The binder covers a stretch of the small ribosomal subunit protein bS6, from Chloroflexota, where a helix lies beside an exposed β-strand. This surface mixes acidic side chains, small hydrophobic patches and backbone groups open to hydrogen bonding.

Target sequence: MREYELTFIVSPSGEEDQLQATIERVSRLVAGVEGEVTDVQPWGRRRLAYPIRHQRDGYFVTLRLRCRAQATAEIERALGLTEEVLRHLLVRWEAA

The starting design is a nanobody: EVQLVESGGGLVQAGGSLRLSCVASGITISKTLIAWYRQPPGNERDWVATIFRSLLSYADSVKGRFTVSRDNAKNTLYLQMNSLEPEDTATYYCWDGKHNIWGQGTLVTVSS

The predicted pose of the binder on its target:
Amino acid sequence: MREYELTFIVSPSGEEDQLQATIERVSRLVAGVEGEVTDVQPWGRRRLAYPIRHQRDGYFVTLRLRCRAQATAEIERALGLTEEVLRHLLVRWEAA
Amino acid sequence: EVQLVESGGGLVQAGGSLRLSCVASGITISKTLIAWYRQPPGNERDWVATIFRSLLSYADSVKGRFTVSRDNAKNTLYLQMNSLEPEDTATYYCWDGKHNIWGQGTLVTVSS
């Protein structure tokens, strides 16, 4: 098991509960590969450096998660198929 | 109709403690992504702490000093603030991440 930081941006144009629903969906994806979400850091609605799929802003969320290194490819693949996720970045987390 | 009402703010000496409350209506707080934010004077809102399901998350600047909890029977979120410092001076808000609804805020002033 290794720790990762997953930052993703949720489209602001969906239903009013889209942020929570998206976090729940991502958490289920992580659980589905026997991983665990250990921290949820919502950063709020922020402007994008450039538009993504015609959105100029989005809800930024960082999750800390723990999973096998082999599971990361499946997590990223599933995030790429999640329409309300405008972008994601998964990096290995290392204590300072 | 979702409403969040914060209370418990006030003036406190550095090193002191305060407990903030956020009373929710129109939602079930135990099933909702709920967070505390704060806005220092002249600055933007900063994330402080999150409770989601049973997962607790804290900003580095408050870790070990602040504790978030909830009372499901009272549908109330709490923020216990210990070892307060002048830089903790801010208006504190609770936020419903499911509906993107903010409370009106409660002012905390920490004097040296």

Residues are numbered sequentially along each chain, not by an antibody scheme. All the structures and binding outcomes here come from computation, and none has been measured.

At the start, the nanobody's CDR1 rests against Gln20 on the target's helix. CDR2 spans the helix and the strand, where framework residues join it, while CDR3 reaches toward the target's Glu16 and Tyr59.

The first round puts arginine in place of His99 in CDR3, and the variant is predicted to bind about as tightly as the start. Histidine already lies against the target's Glu16, and arginine keeps that contact while adding a salt bridge. An exposed charge pair often gains little, because both partners give up water to form it. The starting design remains the running best.

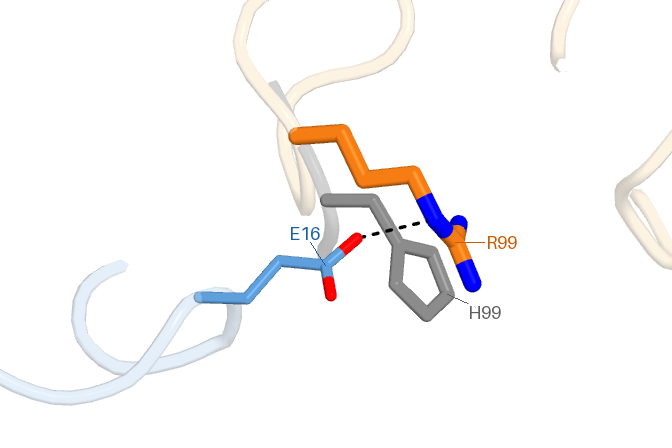
Arginine in place of His99 near the target's Glu16, with the old side chain gray, the new one orange and target residues blue. Here and below, any dashes link polar atoms that lie close in one sampled model; the text goes by what most predictions agree on, which may be fewer bonds.

With isoleucine in place of Thr50 in CDR2, the nanobody is expected to be a far weaker binder. Threonine hydrogen-bonds to the backbone of the target's Val40. The variant has no reliable pose to inspect, but isoleucine lacks a hydroxyl and probably leaves that backbone group without a partner. Thr50 stays.

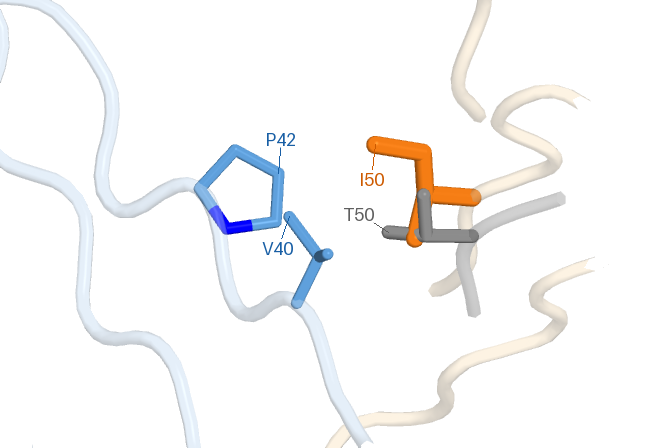
Isoleucine in place of Thr50, with the target's Val40 and Pro42.

The next round combines isoleucine in place of Leu33, tyrosine in place of Leu55, arginine in place of Leu56 and arginine in place of Gly97. Predicted binding is much weaker, and all are dropped. In the running best, Leu33 leans on the target's Gln20 and Leu55 on Thr38 and Asp39, while the other two only graze the target. Added bulk may crowd the interface, but with no dependable pose, no single replacement can be blamed.

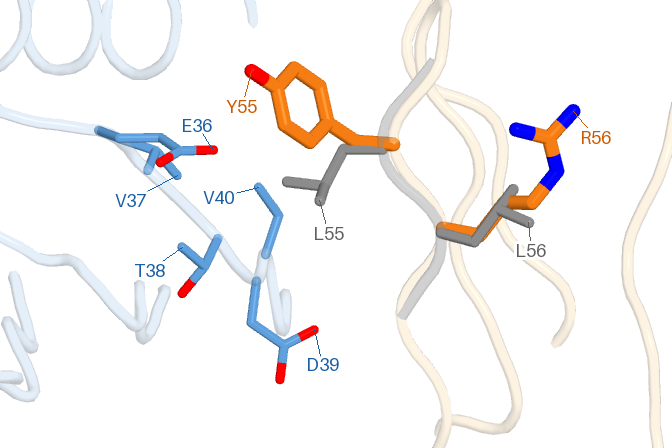
Tyrosine in place of Leu55 and arginine in place of Leu56, laid onto the earlier design's pose beside the target's Glu36 to Val40.

Aspartate in place of Gly97, in CDR3, is predicted to bind far more weakly. Glycine just brushes the target's Leu19 and Gln20, and the variant finds no convincing pose. A carboxylate may be poorly suited to a spot beside a leucine, on a target that is already acidic. The running best is unchanged.

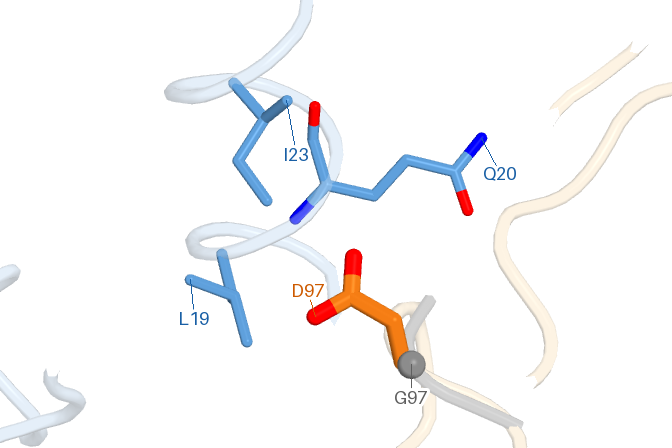
Aspartate in place of Gly97, laid onto the earlier design's pose near the target's Leu19, Gln20 and Ile23.

Leucine in place of Phe52, in CDR2, gives what is expected to be a stronger binder. Phenylalanine spreads over Gln20, Ile23 and Glu24 on the target's helix. Leucine keeps only the Gln20 contact, but the binder's Thr50 now presses against the target's Val40. The smaller side chain may let CDR2 settle closer to the strand. This becomes the running best.

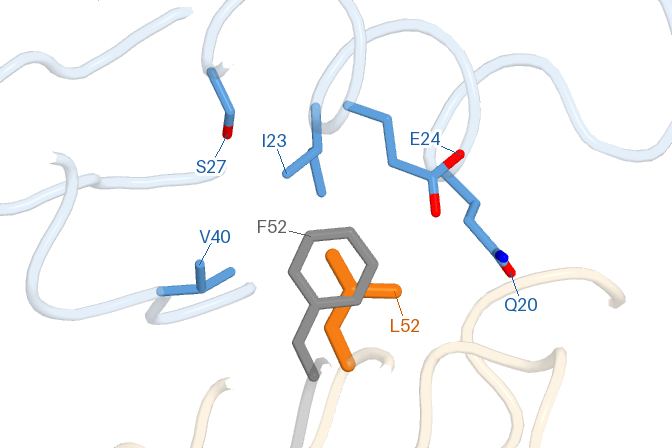
Leucine in place of Phe52, with the target's Gln20, Ile23, Glu24 and Val40.

A variant with serine in place of Thr32, serine in place of Leu33, histidine in place of Leu52 and tyrosine in place of Arg53 is predicted to bind much more weakly. It yields no trustworthy pose and is set aside. Together the replacements remove the leucines that cover the target's Leu19 and Gln20, along with the charge that pairs Arg53 with the target's Glu24. Any of these losses could contribute.

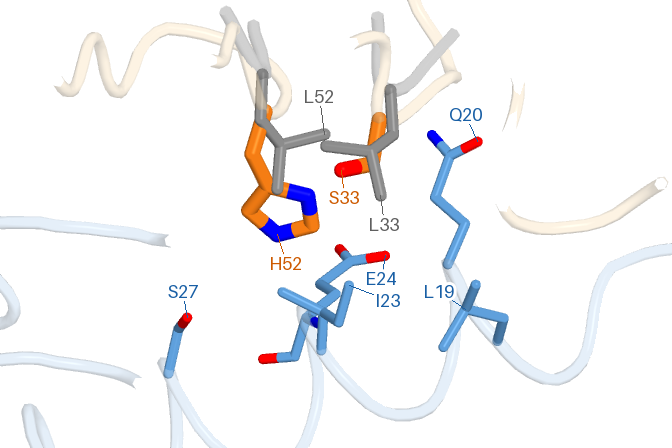
Histidine in place of Leu52 and serine in place of Leu33, facing the target's Leu19, Gln20, Ile23 and Glu24.

Next come leucine in place of Thr32, methionine in place of Ile34, valine in place of Gly97 and arginine in place of Lys98. The combination is predicted to bind more tightly and becomes the running best. Positions 32 and 34, in CDR1, have little or no contact before or after. Val97 meets the target's Pro42, a nonpolar partner that suits valine better than it would aspartate.

Where Lys98 lay against the target's Asp17, Arg98 forms a salt bridge with Glu16, hydrogen-bonds to that residue's backbone and to Tyr59, and rests on Leu19 and Tyr59. Elsewhere, the binder's Trp47 gains contact with the strand, while CDR1 loses its backbone hydrogen bonds to the target's Gln20. The credit belongs to the set as a whole.

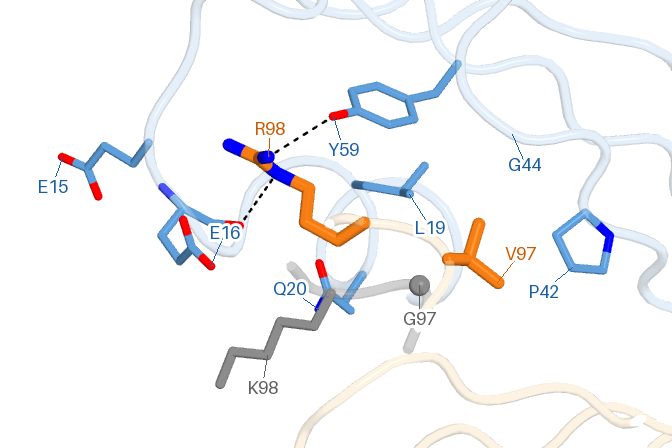
Arginine in place of Lys98 and valine in place of Gly97, with the target's Glu16, Leu19, Pro42 and Tyr59.

Restoring lysine in place of Arg98 leaves predicted binding about the same. Lysine makes fewer contacts but keeps the salt bridge to the target's Glu16 and the hydrogen bond from its own backbone to Tyr59. Arginine's extra contacts therefore seem dispensable, and are unlikely to explain the previous gain alone. The running best keeps Arg98.

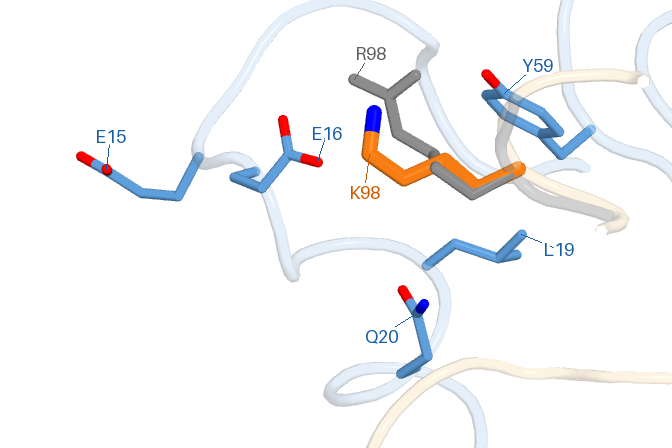
Lysine in place of Arg98, near the target's Glu16, Leu19 and Tyr59.

With aspartate in place of Asn100, the nanobody is expected to be neither a stronger nor a weaker binder. This CDR3 position touched the target's Tyr59 at the start, but now neither side chain makes lasting contact, which probably explains why the charge is tolerated. Asn100 is retained.

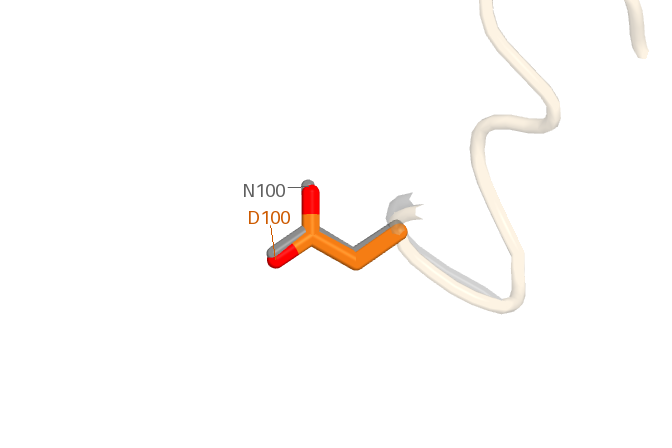
Aspartate in place of Asn100, with no target residue close enough to be drawn.

The following round puts lysine in place of Leu55 in CDR2, and the design is predicted to bind more tightly. Leucine sits against the target's Val40, whereas lysine hydrogen-bonds to the backbone of Val37 and Thr38. The backbone of the binder's Tyr58 also gains a hydrogen bond to the target's Asp39, although a few packing contacts lapse elsewhere. An amino group on a flexible chain seems well suited to the strand's exposed carbonyls. Lys55 joins the running best.

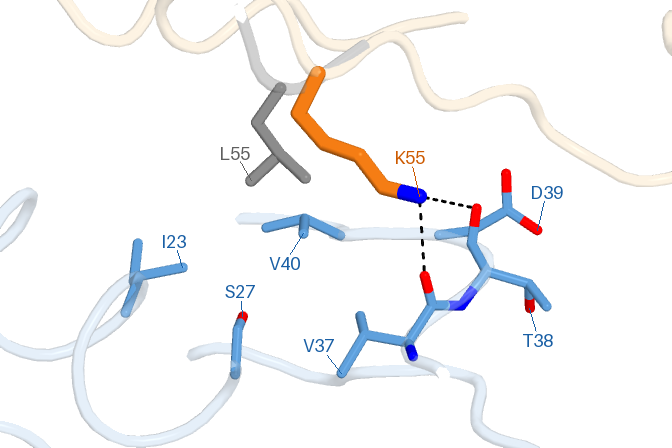
Lysine in place of Leu55, beside the target's Val37, Thr38, Asp39 and Val40.

Valine in place of Leu52 is expected to make a weaker binder. In the running best, leucine lies on the target's Gln20 and Ile23, while valine only skims Gln20 and Val40. It appears too short to reach the helix properly, and Leu52 stays.

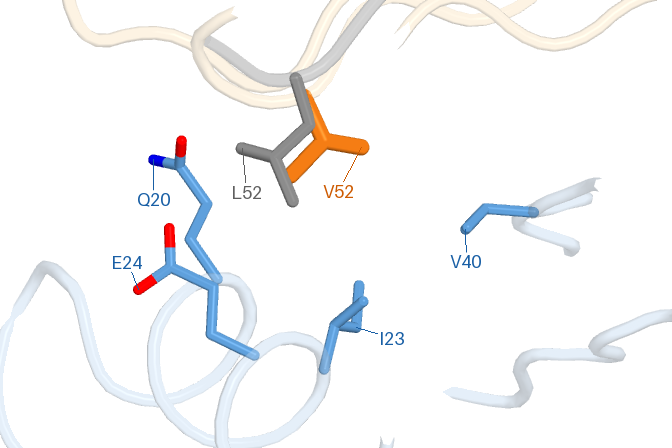
Valine in place of Leu52, with the target's Gln20, Ile23, Glu24 and Val40.

Tyrosine in place of Leu52 is predicted to bind far more weakly and is discarded. It keeps the contact with the target's Gln20 and trades Ile23 for Glu24, to which it hydrogen-bonds. Farther off, the binder's Leu33 leaves the target's Leu19, and Arg98 loses part of its hold on the target's Tyr59. As with phenylalanine, the ring may shift how the whole nanobody sits, at a cost that one new hydrogen bond cannot repay.

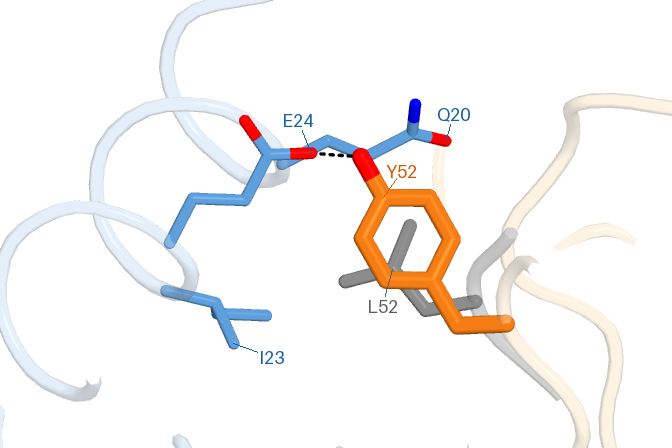
Tyrosine in place of Leu52, facing the target's Gln20, Ile23 and Glu24.

A much weaker binder is expected from phenylalanine in place of Lys55. The ring lies on the target's Val37 and Val40 but cannot make lysine's hydrogen bonds, and the bond from the binder's Tyr58 to the target's Asp39 disappears too. The binder's Asp60 also comes close to the like-charged Asp39. Together with the leucine result, this suggests that polar bonding matters more here than hydrophobic cover. Lys55 is kept.

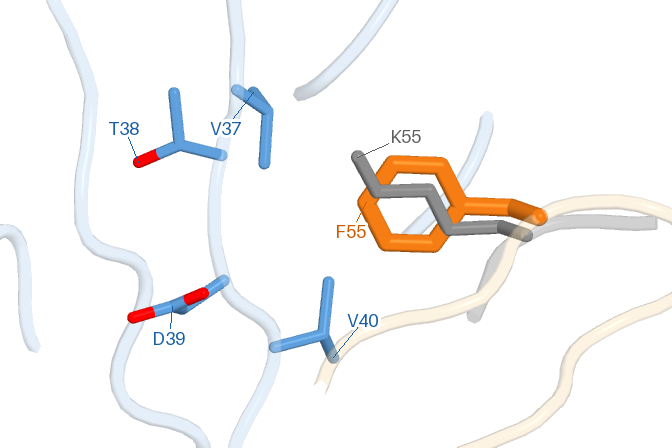
Phenylalanine in place of Lys55, along the target's Val37 to Val40.

Another round reworks CDR2 with proline in place of Leu52, leucine in place of Lys55, valine in place of Leu56 and phenylalanine in place of Tyr58. The result is predicted to bind much more weakly and is not carried forward. Pro52 touches the target's Glu24 instead of Gln20 and Ile23, positions 55 and 58 lose their hydrogen bonds to the strand, and position 56 loses a faint contact. The binder's Arg98 also gives up hydrogen bonds, so the disturbance seems to spread beyond CDR2, though the individual effects cannot be separated.

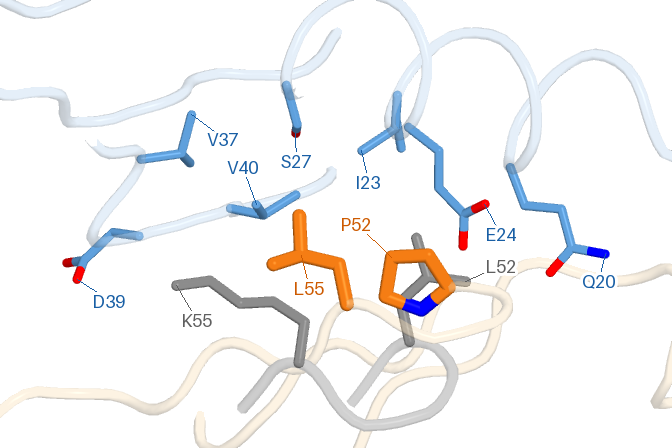
Proline in place of Leu52 and leucine in place of Lys55, with the target's Gln20, Ile23, Glu24, Val37 and Val40.

Isoleucine in place of Leu32 makes no real difference to predicted binding. Both side chains hardly reach the target's Gln20, so their shape probably matters little, even though the neighboring Leu33 picks up a contact with the target's Pro42. The running best keeps Leu32.

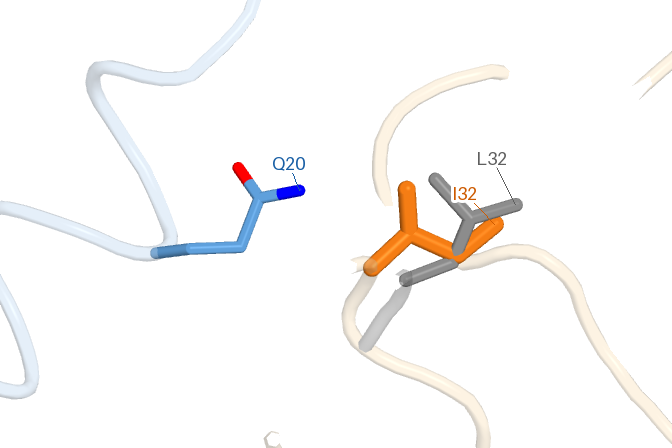
Isoleucine in place of Leu32, near the target's Gln20.

Lysine in place of Arg98, now tried with Lys55 present, is predicted to bind about as tightly as the running best. Both residues hydrogen-bond to the backbone of the target's Glu16 and lie against Tyr59. Lysine gives up one hydrogen bond to Tyr59 and adds a salt bridge with Glu16. Either long, positive side chain appears to serve, and Arg98 stays.

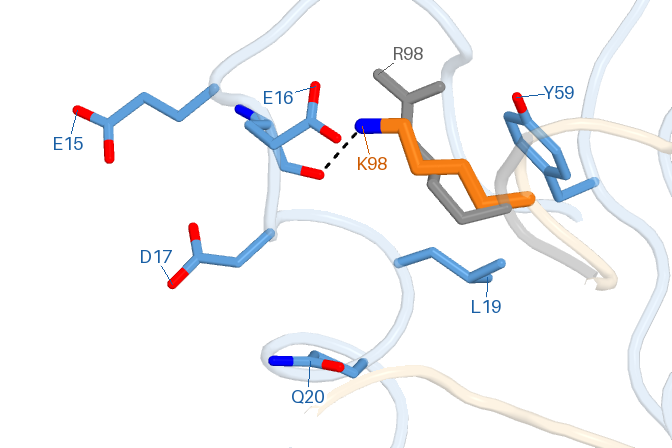
Lysine in place of Arg98, with the target's Glu16, Asp17 and Tyr59.

The best design overall carries Leu32, Met34, Leu52, Lys55, Val97 and Arg98. It has a confidently modelled interface and is predicted to bind far more tightly than the start.

Its sequence is: EVQLVESGGGLVQAGGSLRLSCVASGITISKLLMAWYRQPPGNERDWVATILRSKLSYADSVKGRFTVSRDNAKNTLYLQMNSLEPEDTATYYCWDVRHNIWGQGTLVTVSS

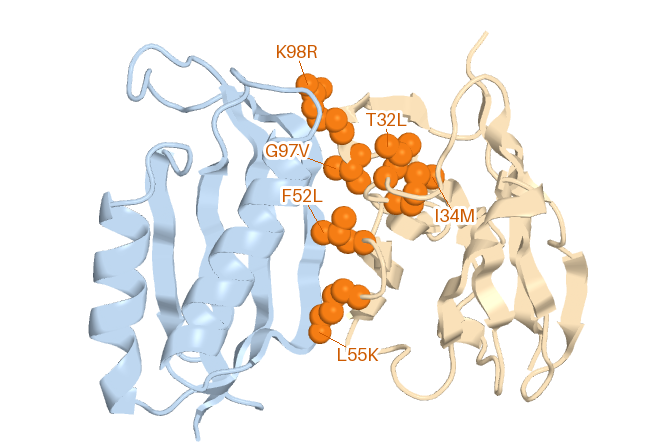
The whole final complex, with the target pale blue, the binder pale orange and the side chains that differ from the start as orange spheres.

Against this target, the predictions favor a binder that hydrogen-bonds along the exposed strand from Val37 to Pro42. The binder's Thr50 and Lys55 have the most direct support, since hydrophobic residues fare worse at both positions. Its Tyr37, Ser57 and Tyr58 add further hydrogen bonds and Trp47 and Trp95 add packing, though none of these is tested alone.

Against the helix, the predictions favor a medium-sized aliphatic side chain at binder position 52, where leucine outperforms both valine and the aromatic rings. Beside it, Leu33 covers the target's Leu19 and Arg53 pairs with its Glu24. In CDR3, the favored combination has a small nonpolar residue at 97, against the target's Pro42, and arginine or lysine at 98, near its Glu16 and Tyr59. Binder positions 32, 99 and 100 tolerate the single replacements tried. The predictions argue against aspartate at 97, a ring or too short a side chain at 52, and trading hydrogen bonds to the strand for hydrophobic bulk.